# Side-chain changes in a minibinder against a bacterial redoxin domain

The starting design was a 73-residue minibinder that laid two helices against a bacterial redoxin domain-containing protein.

Target sequence: MTGTAIGGNFELTDHFGKPVTQANYEGRFALIFFGFTHCKLVCPRALTRISEALELLERQAEHIQPLYVTVDPERDTPQVMRAFLEERWPRFIGLTGGRDEIEAMRSAFKVFATKVADPDNPDGYDMPHSSLTYLMDPHFRYRAHYPDTMEASQLTEELRRQLTQFPDGSE

Starting design: SPQDAEDARKVQEYVDIIRRGIRLYRALLAESDDGGERRVETDLFLSFMDNTLADLGRLLAVIAASRAARAAQ

Backbone model:
């Protein structure tokens, strides 16, 4: 039987500066989106749609931990990520780390990302990257992925289906 | 002009990114079994290409605005 090679163990730092591994997020589903704080359109849109979907799930959302993992650890310190997330997308925990730890995380999830000159800021850079949202089960095993263009109502229905199908249901 | 040469270099950078993305996608497909998670690799590639093309579109808009501003001097 062949399975997907998406996911695996990680060692990162959350946006409070705390060292974390995948074990910190076991027991609930994890909903993972890769991005960076200088991303102008794709990341804000995705974070908003995920947040809206979790609002529509109401109490069922307590079974899902949304995670925002940076592809740009050089600029995205824990403090930068916290400031970026806390007002607009407070459900998210941001994850960052050293270059090697982030590259390992990206490789495990097969995330493409590259650095280019920023068209709007000649002193900075932009990072086009893959923009899928990954769903991991409560054992931190890959379950599904969703495009960033999925509407919040559709994502809500997909997440509700996944929660219903998982046998370790909190009743 | 020096600005035109710089604009061309920036556009070429995106061409190179797209080329590299295609090579990486082919490598991922070569590693996959039949029927497995081919949809994941395809969706990863498509989202990366869409995002890269969106960034190129923004670059082209910046170039156009710059040319319009210089023409108005």
């Amino acid at each position: 039987m062949t399975g997907t090679a998406i996911g695996g163990n990680f060692e990162l730092t959350d946006h409070f500066g705390k060292p974390v591994t995948q074990a910190n997020y076991e027991g609930r589903f994890a909903l993972i989106f890769f991005g960076f704080t200088h991303c102008k359109l794709v990341c804000p849109r995705a974070l908003t749609r995920i947040s809206e979907a979790l609002e529509l799930l109401e109490r069922q959302a307590e079974h899902i931990q949304p995670l925002y993992v940076t592809v740009d650890p050089e600029r995205d310190t824990p403090q930068v990520m916290r400031a970026f997330l806390e007002e607009r997308w407070p459900r998210f925990i941001g994850l960052t780390g050293g270059r090697d730890e982030i590259e390992a995380m990206r490789s495990a999830f097969k995330v493409f990302a590259t650095k280019v000159a920023d068209p709007d800021n000649p002193d900075g850079y932009d990072m086009p990257h893959s923009s899928l949202t990954y769903l991991m089960d409560p054992h931190f095993r890959y379950r599904a992925h969703y495009p960033d263009t999925m509407e919040a109502s559709q994502l809500t229905e997909e997440l509700r289906r996944q929660l219903t199908q998982f046998p370790d249901g909190s009743e | 002009s020096p600005q035109d040469a710089e604009d061309a270099r920036k556009v070429q950078e995106y061409v190179d990114i797209i080329r590299r993305g295609i090579r990486l996608y082919r490598a991922l497909l070569a590693e996959s079994d039949d029927g497995g998670e081919r949809r994941v690799e395809t969706d990863l590639f498509l989202s990366f290409m869409d995002n890269t093309l969106a960034d190129l579109g923004r670059l082209l808009a910046v170039i156009a605005a710059s040319r319009a501003a210089r023409a108005a001097q």

Helix 2 supplied most of the interface. Its V40, D43 and L44 covered a patch that included target K110, L132 and H145, while its S47, F48 and N51 followed the target loop from P128 to S131. Helix 1 rested on a neighbouring target loop, at F112, T114 and V116.

All structures and binding changes here were computed, and none was measured. Each design carried one mutation in the binder and was compared with the template, meaning the best design up to that point.

## S47→R

If I had to sum up the prediction for S47→R, it would be "much worse". Serine at this helix 2 position had hydrogen-bonded to the backbone of target S131, and with arginine the binder could not be placed reliably. A serine reaching the target's backbone implies a close approach, probably too close to accommodate arginine.

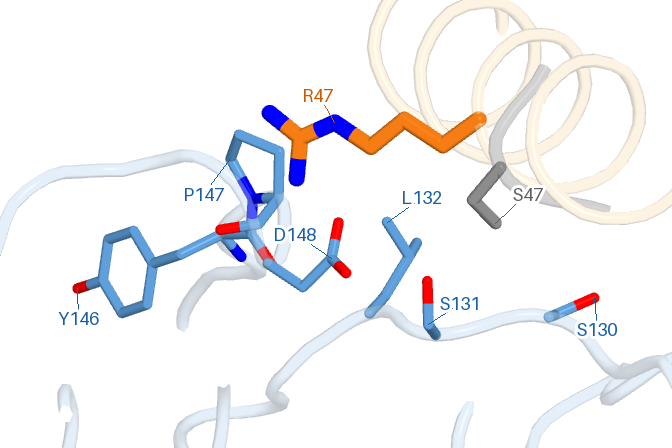
S47→R laid onto the template's pose near target S130, S131 and L132, with the old side chain gray, the new one orange and target residues blue. Each close-up shows one of several predicted models, with close polar atoms joined by dashes; the text counts only contacts that most of the models share.

## L44→F

As a result of L44→F, predicted affinity for the target fell. The leucine, on helix 2, had packed against target K110 and L132, with a backbone hydrogen bond to target S130. The mutant had no dependable pose, but I suspect that a rigid aromatic ring needed more room than this site offered.

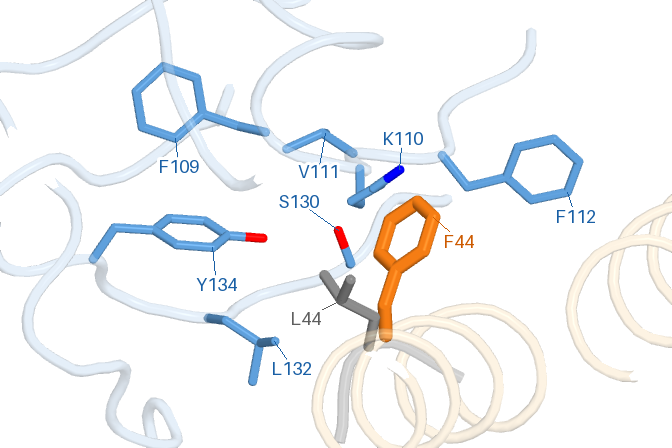
L44→F beside target K110, F112, S130 and L132.

## R39→Y

R39→Y versus the template: weaker, by prediction. The arginine on helix 2 had only grazed target H145, and the tyrosine design's placement was uncertain. The mutation exchanged a flexible, charged side chain for a neutral ring, but so marginal a contact does not explain the loss.

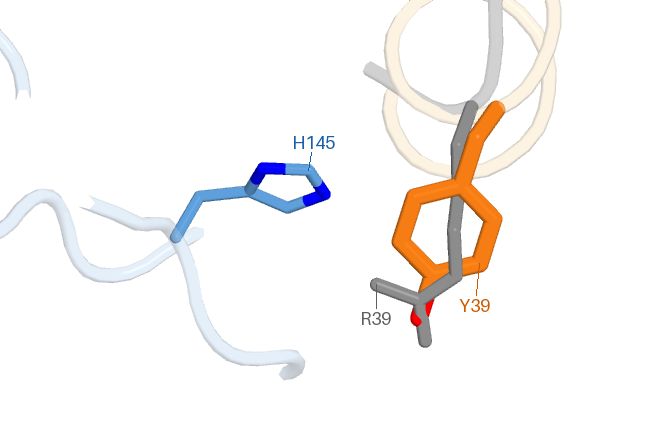
R39→Y next to target H145.

## I17→G

The I17→G design showed reduced binding in the model. Isoleucine had reached from helix 1 to target T114 and V116, and no convincing complex emerged without it. Glycine offers no side chain for packing and also tends to destabilize helices, so either effect could have contributed.

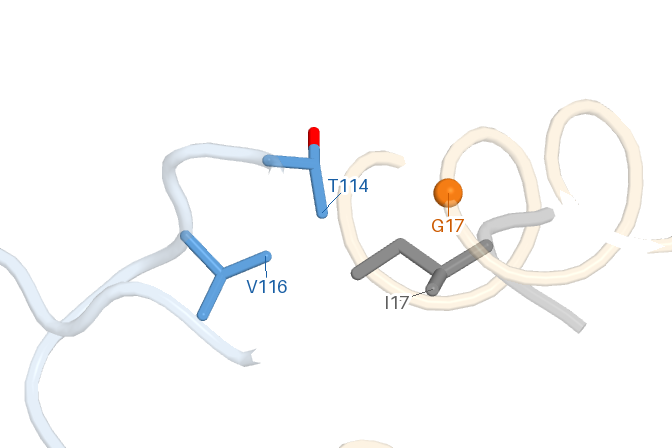
I17→G opposite target T114 and V116.

## L59→I

Taken on its own, L59→I appeared to disfavor predicted binding. The leucine, far along helix 2, had leaned on target P119, whereas the isoleucine's contacts could not be assigned. The two residues are the same size, but isoleucine branches nearer the backbone, which may have suited either the helix or the reach to the proline less well.

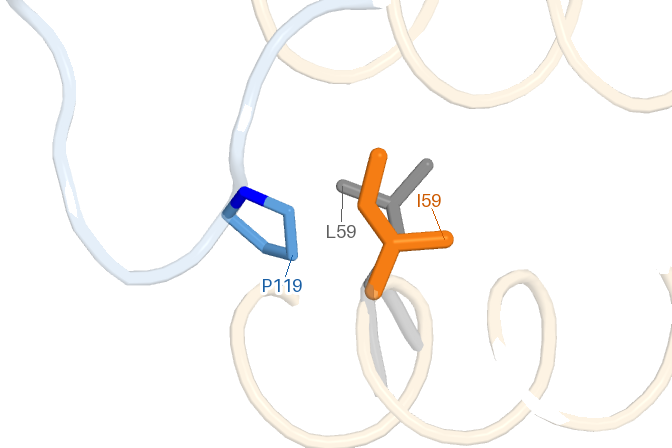
L59→I beside target P119.

## D55→S

With D55→S present, the binder's hold on the target was expected to stay about the same. The aspartate on helix 2 had sat near target D126, a like charge, and serine replaced that pairing with a hydrogen bond. Elsewhere, binder L44 gained packing on target F112 and S130, and binder F48 on target A113, while binder L28 lost target F112. The local chemistry looked more comfortable but brought no net advantage, so the template kept D55.

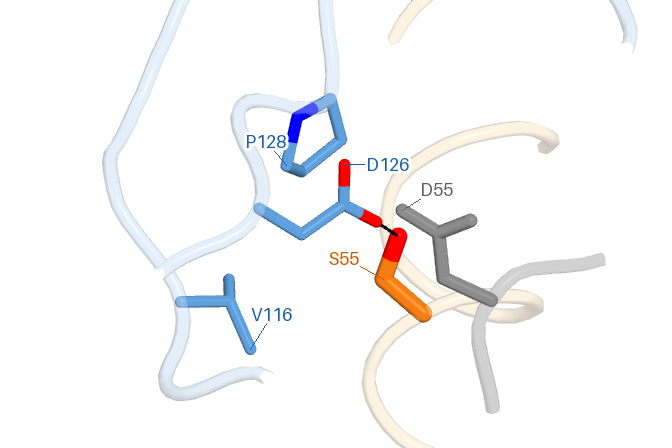
D55→S with target V116, D126 and P128.

## I17→R

In a word, the computed verdict on I17→R was "worse". Where isoleucine had packed on target T114 and V116, arginine gave no trustworthy arrangement. Arginine is well tolerated in helices, so reading this alongside the glycine result, I inferred that compact, nonpolar packing was what mattered here.

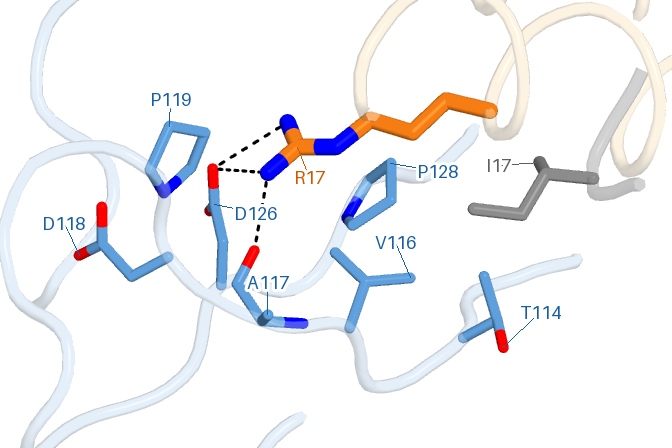
I17→R near target T114, V116, D118 and D126.

## F48→D

F48→D cost a great deal of predicted affinity. From helix 2, the phenylalanine had bridged two target loops, touching F112 and T114 on one and P128 and H129 on the other. The aspartate design could not be positioned with confidence. It presumably gave up that broad packing and put a charge where water would have had poor access.

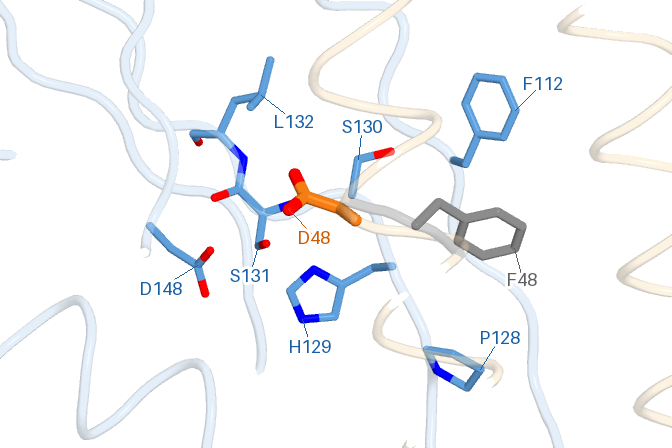
F48→D laid onto the template's pose among target F112, P128 and H129.

## L44→S

L44→S against the template: far stronger predicted binding. Serine gave up leucine's packing on target K110 and L132 but kept the backbone hydrogen bond to target S130. It added hydrogen bonds to S130 and to the backbone of K110, and it packed on target F112. A small hydroxyl-bearing residue seemed able to satisfy polar groups that leucine could only cover.

The surroundings shifted too. Binder E37 and V40 now packed on target K110, and binder E41 lost its salt bridge to that lysine while gaining contact with target F112. On helix 1, I17 came off target V116 and L28 came off target F112. This design became the template.

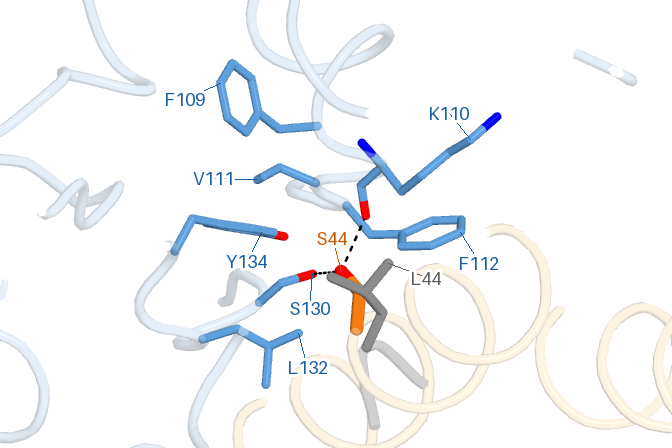
L44→S among target K110, F112, S130 and L132.

## S44→A

The S44→A design showed sharply reduced computed binding, with no settled pose. Alanine is essentially serine without the hydroxyl, so its side chain could not hydrogen-bond to target S130 or the backbone of target K110. That suggested that serine's advantage depended on those bonds as well as on its small size.

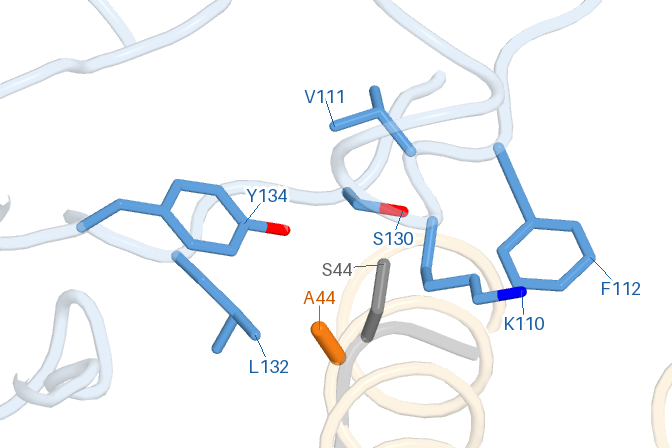
S44→A overlaid on the template's pose near target K110, F112 and S130.

## F48→Y

By itself, F48→Y appeared to disfavor binding strongly in the model. In this template, the phenylalanine was surrounded by target F112, A113, T114, P128, H129 and S130. Tyrosine adds only a hydroxyl, yet no reliable complex was obtained. Together with the aspartate result, this pointed to a snug site with little tolerance for a polar group.

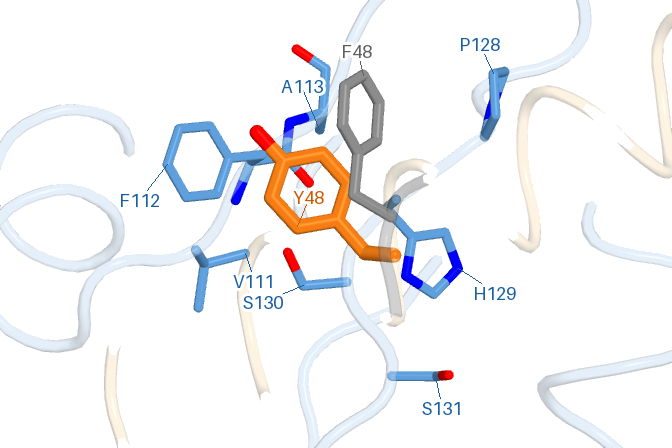
F48→Y superposed on the template's pose with target F112, A113, P128 and H129.

## E13→D

With E13→D in place, the binder's predicted grip held roughly steady. The glutamate on helix 1 had hydrogen-bonded to the backbone of target A117, while the shorter aspartate made no lasting target contact. Binder S47 also lost a hydrogen bond to target S131. Neither loss seemed to count for much, and the template retained E13.

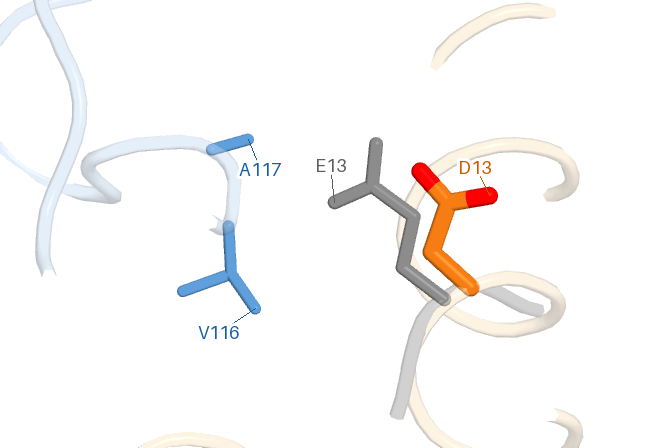
E13→D beside target V116 and A117.

## S44→D

Summing up S44→D, I would call its predicted binding far worse. The model offered no credible replacement for serine's contacts with target K110, F112 and S130. Aspartate is larger and charged, and it normally cannot donate a hydrogen bond to a backbone carbonyl. With leucine, phenylalanine and alanine also behind serine, the site seemed to need both small size and a hydrogen-bond donor.

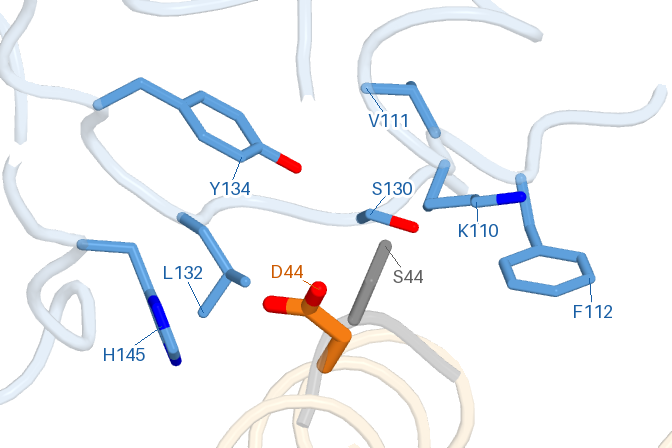
S44→D laid onto the template's pose beside target K110, S130 and Y134.

## N51→W

As a result of N51→W, much of the modelled affinity was lost. The asparagine on helix 2 had hydrogen-bonded to target S131 and the backbone of target H129. Where the tryptophan design sat was unclear, but its bulky ring probably could neither reproduce the amide's bonds nor fit so close to the loop.

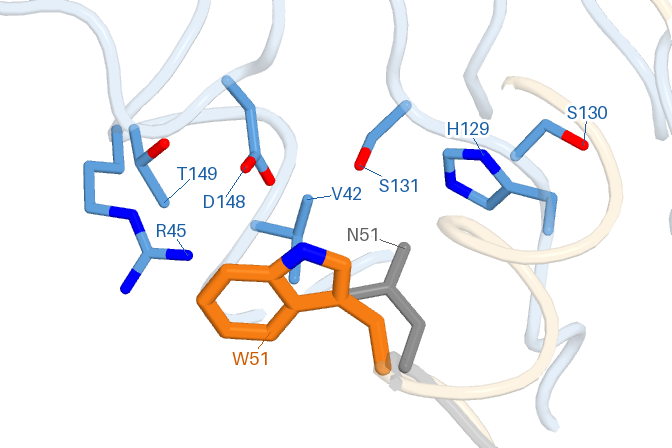
N51→W overlaid on the template's pose near target V42, H129 and S131.

## E13→L

E13→L versus the template: about equivalent in predicted binding. Leucine dropped the hydrogen bond to the backbone of target A117 and found no consistent contact in exchange. As with aspartate, the bond looked dispensable, and the mutation was not carried forward.

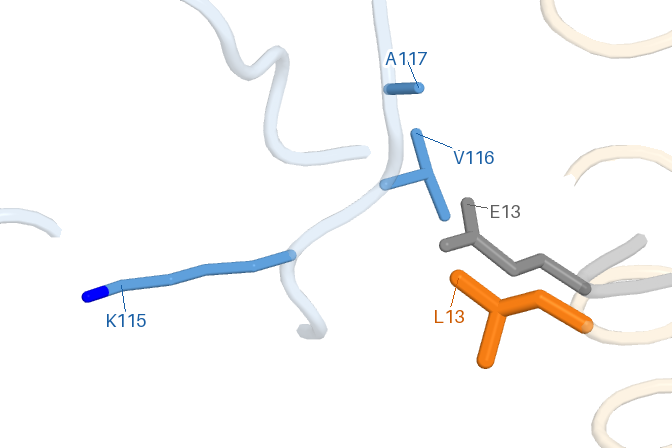
E13→L alongside target K115, V116 and A117.

## K10→A

The K10→A design showed greatly reduced predicted binding. The lysine on helix 1 had packed on target A117, and the alanine design had no well-defined placement. That modest contact does not readily account for so large a drop. An effect on charge balance or on the binder's own structure was possible, but untested.

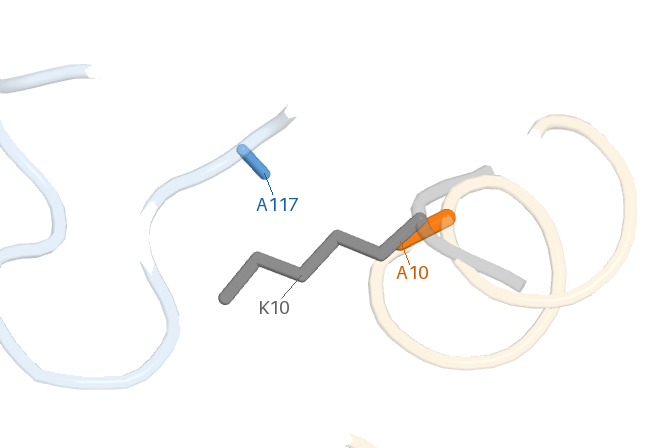
K10→A superposed on the template's pose next to target A117.

## E41→I

Taken on its own, E41→I appeared to favor predicted binding by a wide margin. The glutamate on helix 2 had packed on target K110 and F112, and isoleucine kept only the K110 contact. Meanwhile helix 1 engaged more fully, with binder E13 and I17 gaining packing on target V116, and binder Y25 on target F112.

The glutamate's salt bridge had already gone when S44 came in, so its charge may have been doing little. A nonpolar side chain plausibly made a better partner for the lysine's hydrocarbon stem, although this was tested only with S44 present. The mutation was kept.

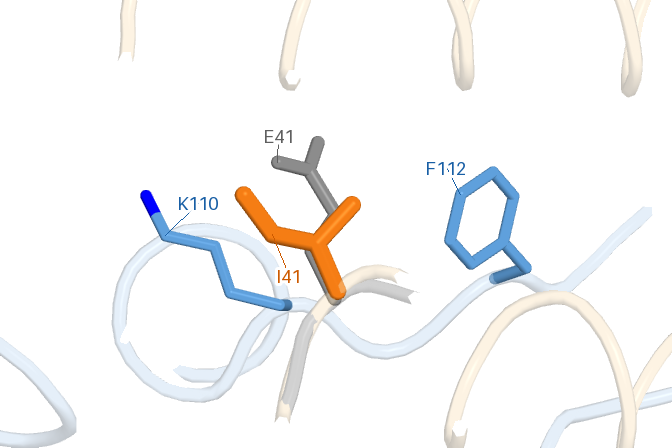
E41→I with target K110 and F112.

## The design with L44→S and E41→I

The best design of the series carried L44→S and E41→I. Its predicted binding ranked far above that of the start, and its interface was modelled with confidence.

Final design: SPQDAEDARKVQEYVDIIRRGIRLYRALLAESDDGGERRVITDSFLSFMDNTLADLGRLLAVIAASRAARAAQ

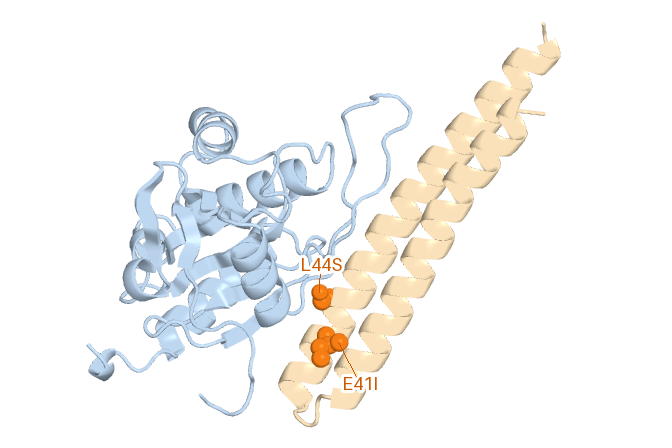
The whole final complex, with the target pale blue, the binder pale orange and the side chains from L44→S and E41→I as orange spheres.

## What this target wants from a binder

The predictions favored a helix 2 fitted closely to the target loops around F112 and S130, with binder positions 44, 47, 48 and 51 carrying the interface. They preferred serine at 44 and 47 and asparagine at 51, all short, neutral residues able to hydrogen-bond to the target's backbone. At 48 they preferred phenylalanine, spanning both loops. Around that core, they favored isoleucine at 41 against target K110 and isoleucine at 17 against target T114 and V116.

Binder K10, R39 and L59 were each better than the one replacement tried, for less obvious reasons, while positions 13 and 55 tolerated the mutations tested. The changes to avoid, by these predictions, were bulk at 44, 47 or 51, loss of the hydroxyl or addition of charge at 44, a polar group at 48, and glycine or a long, charged side chain at 17.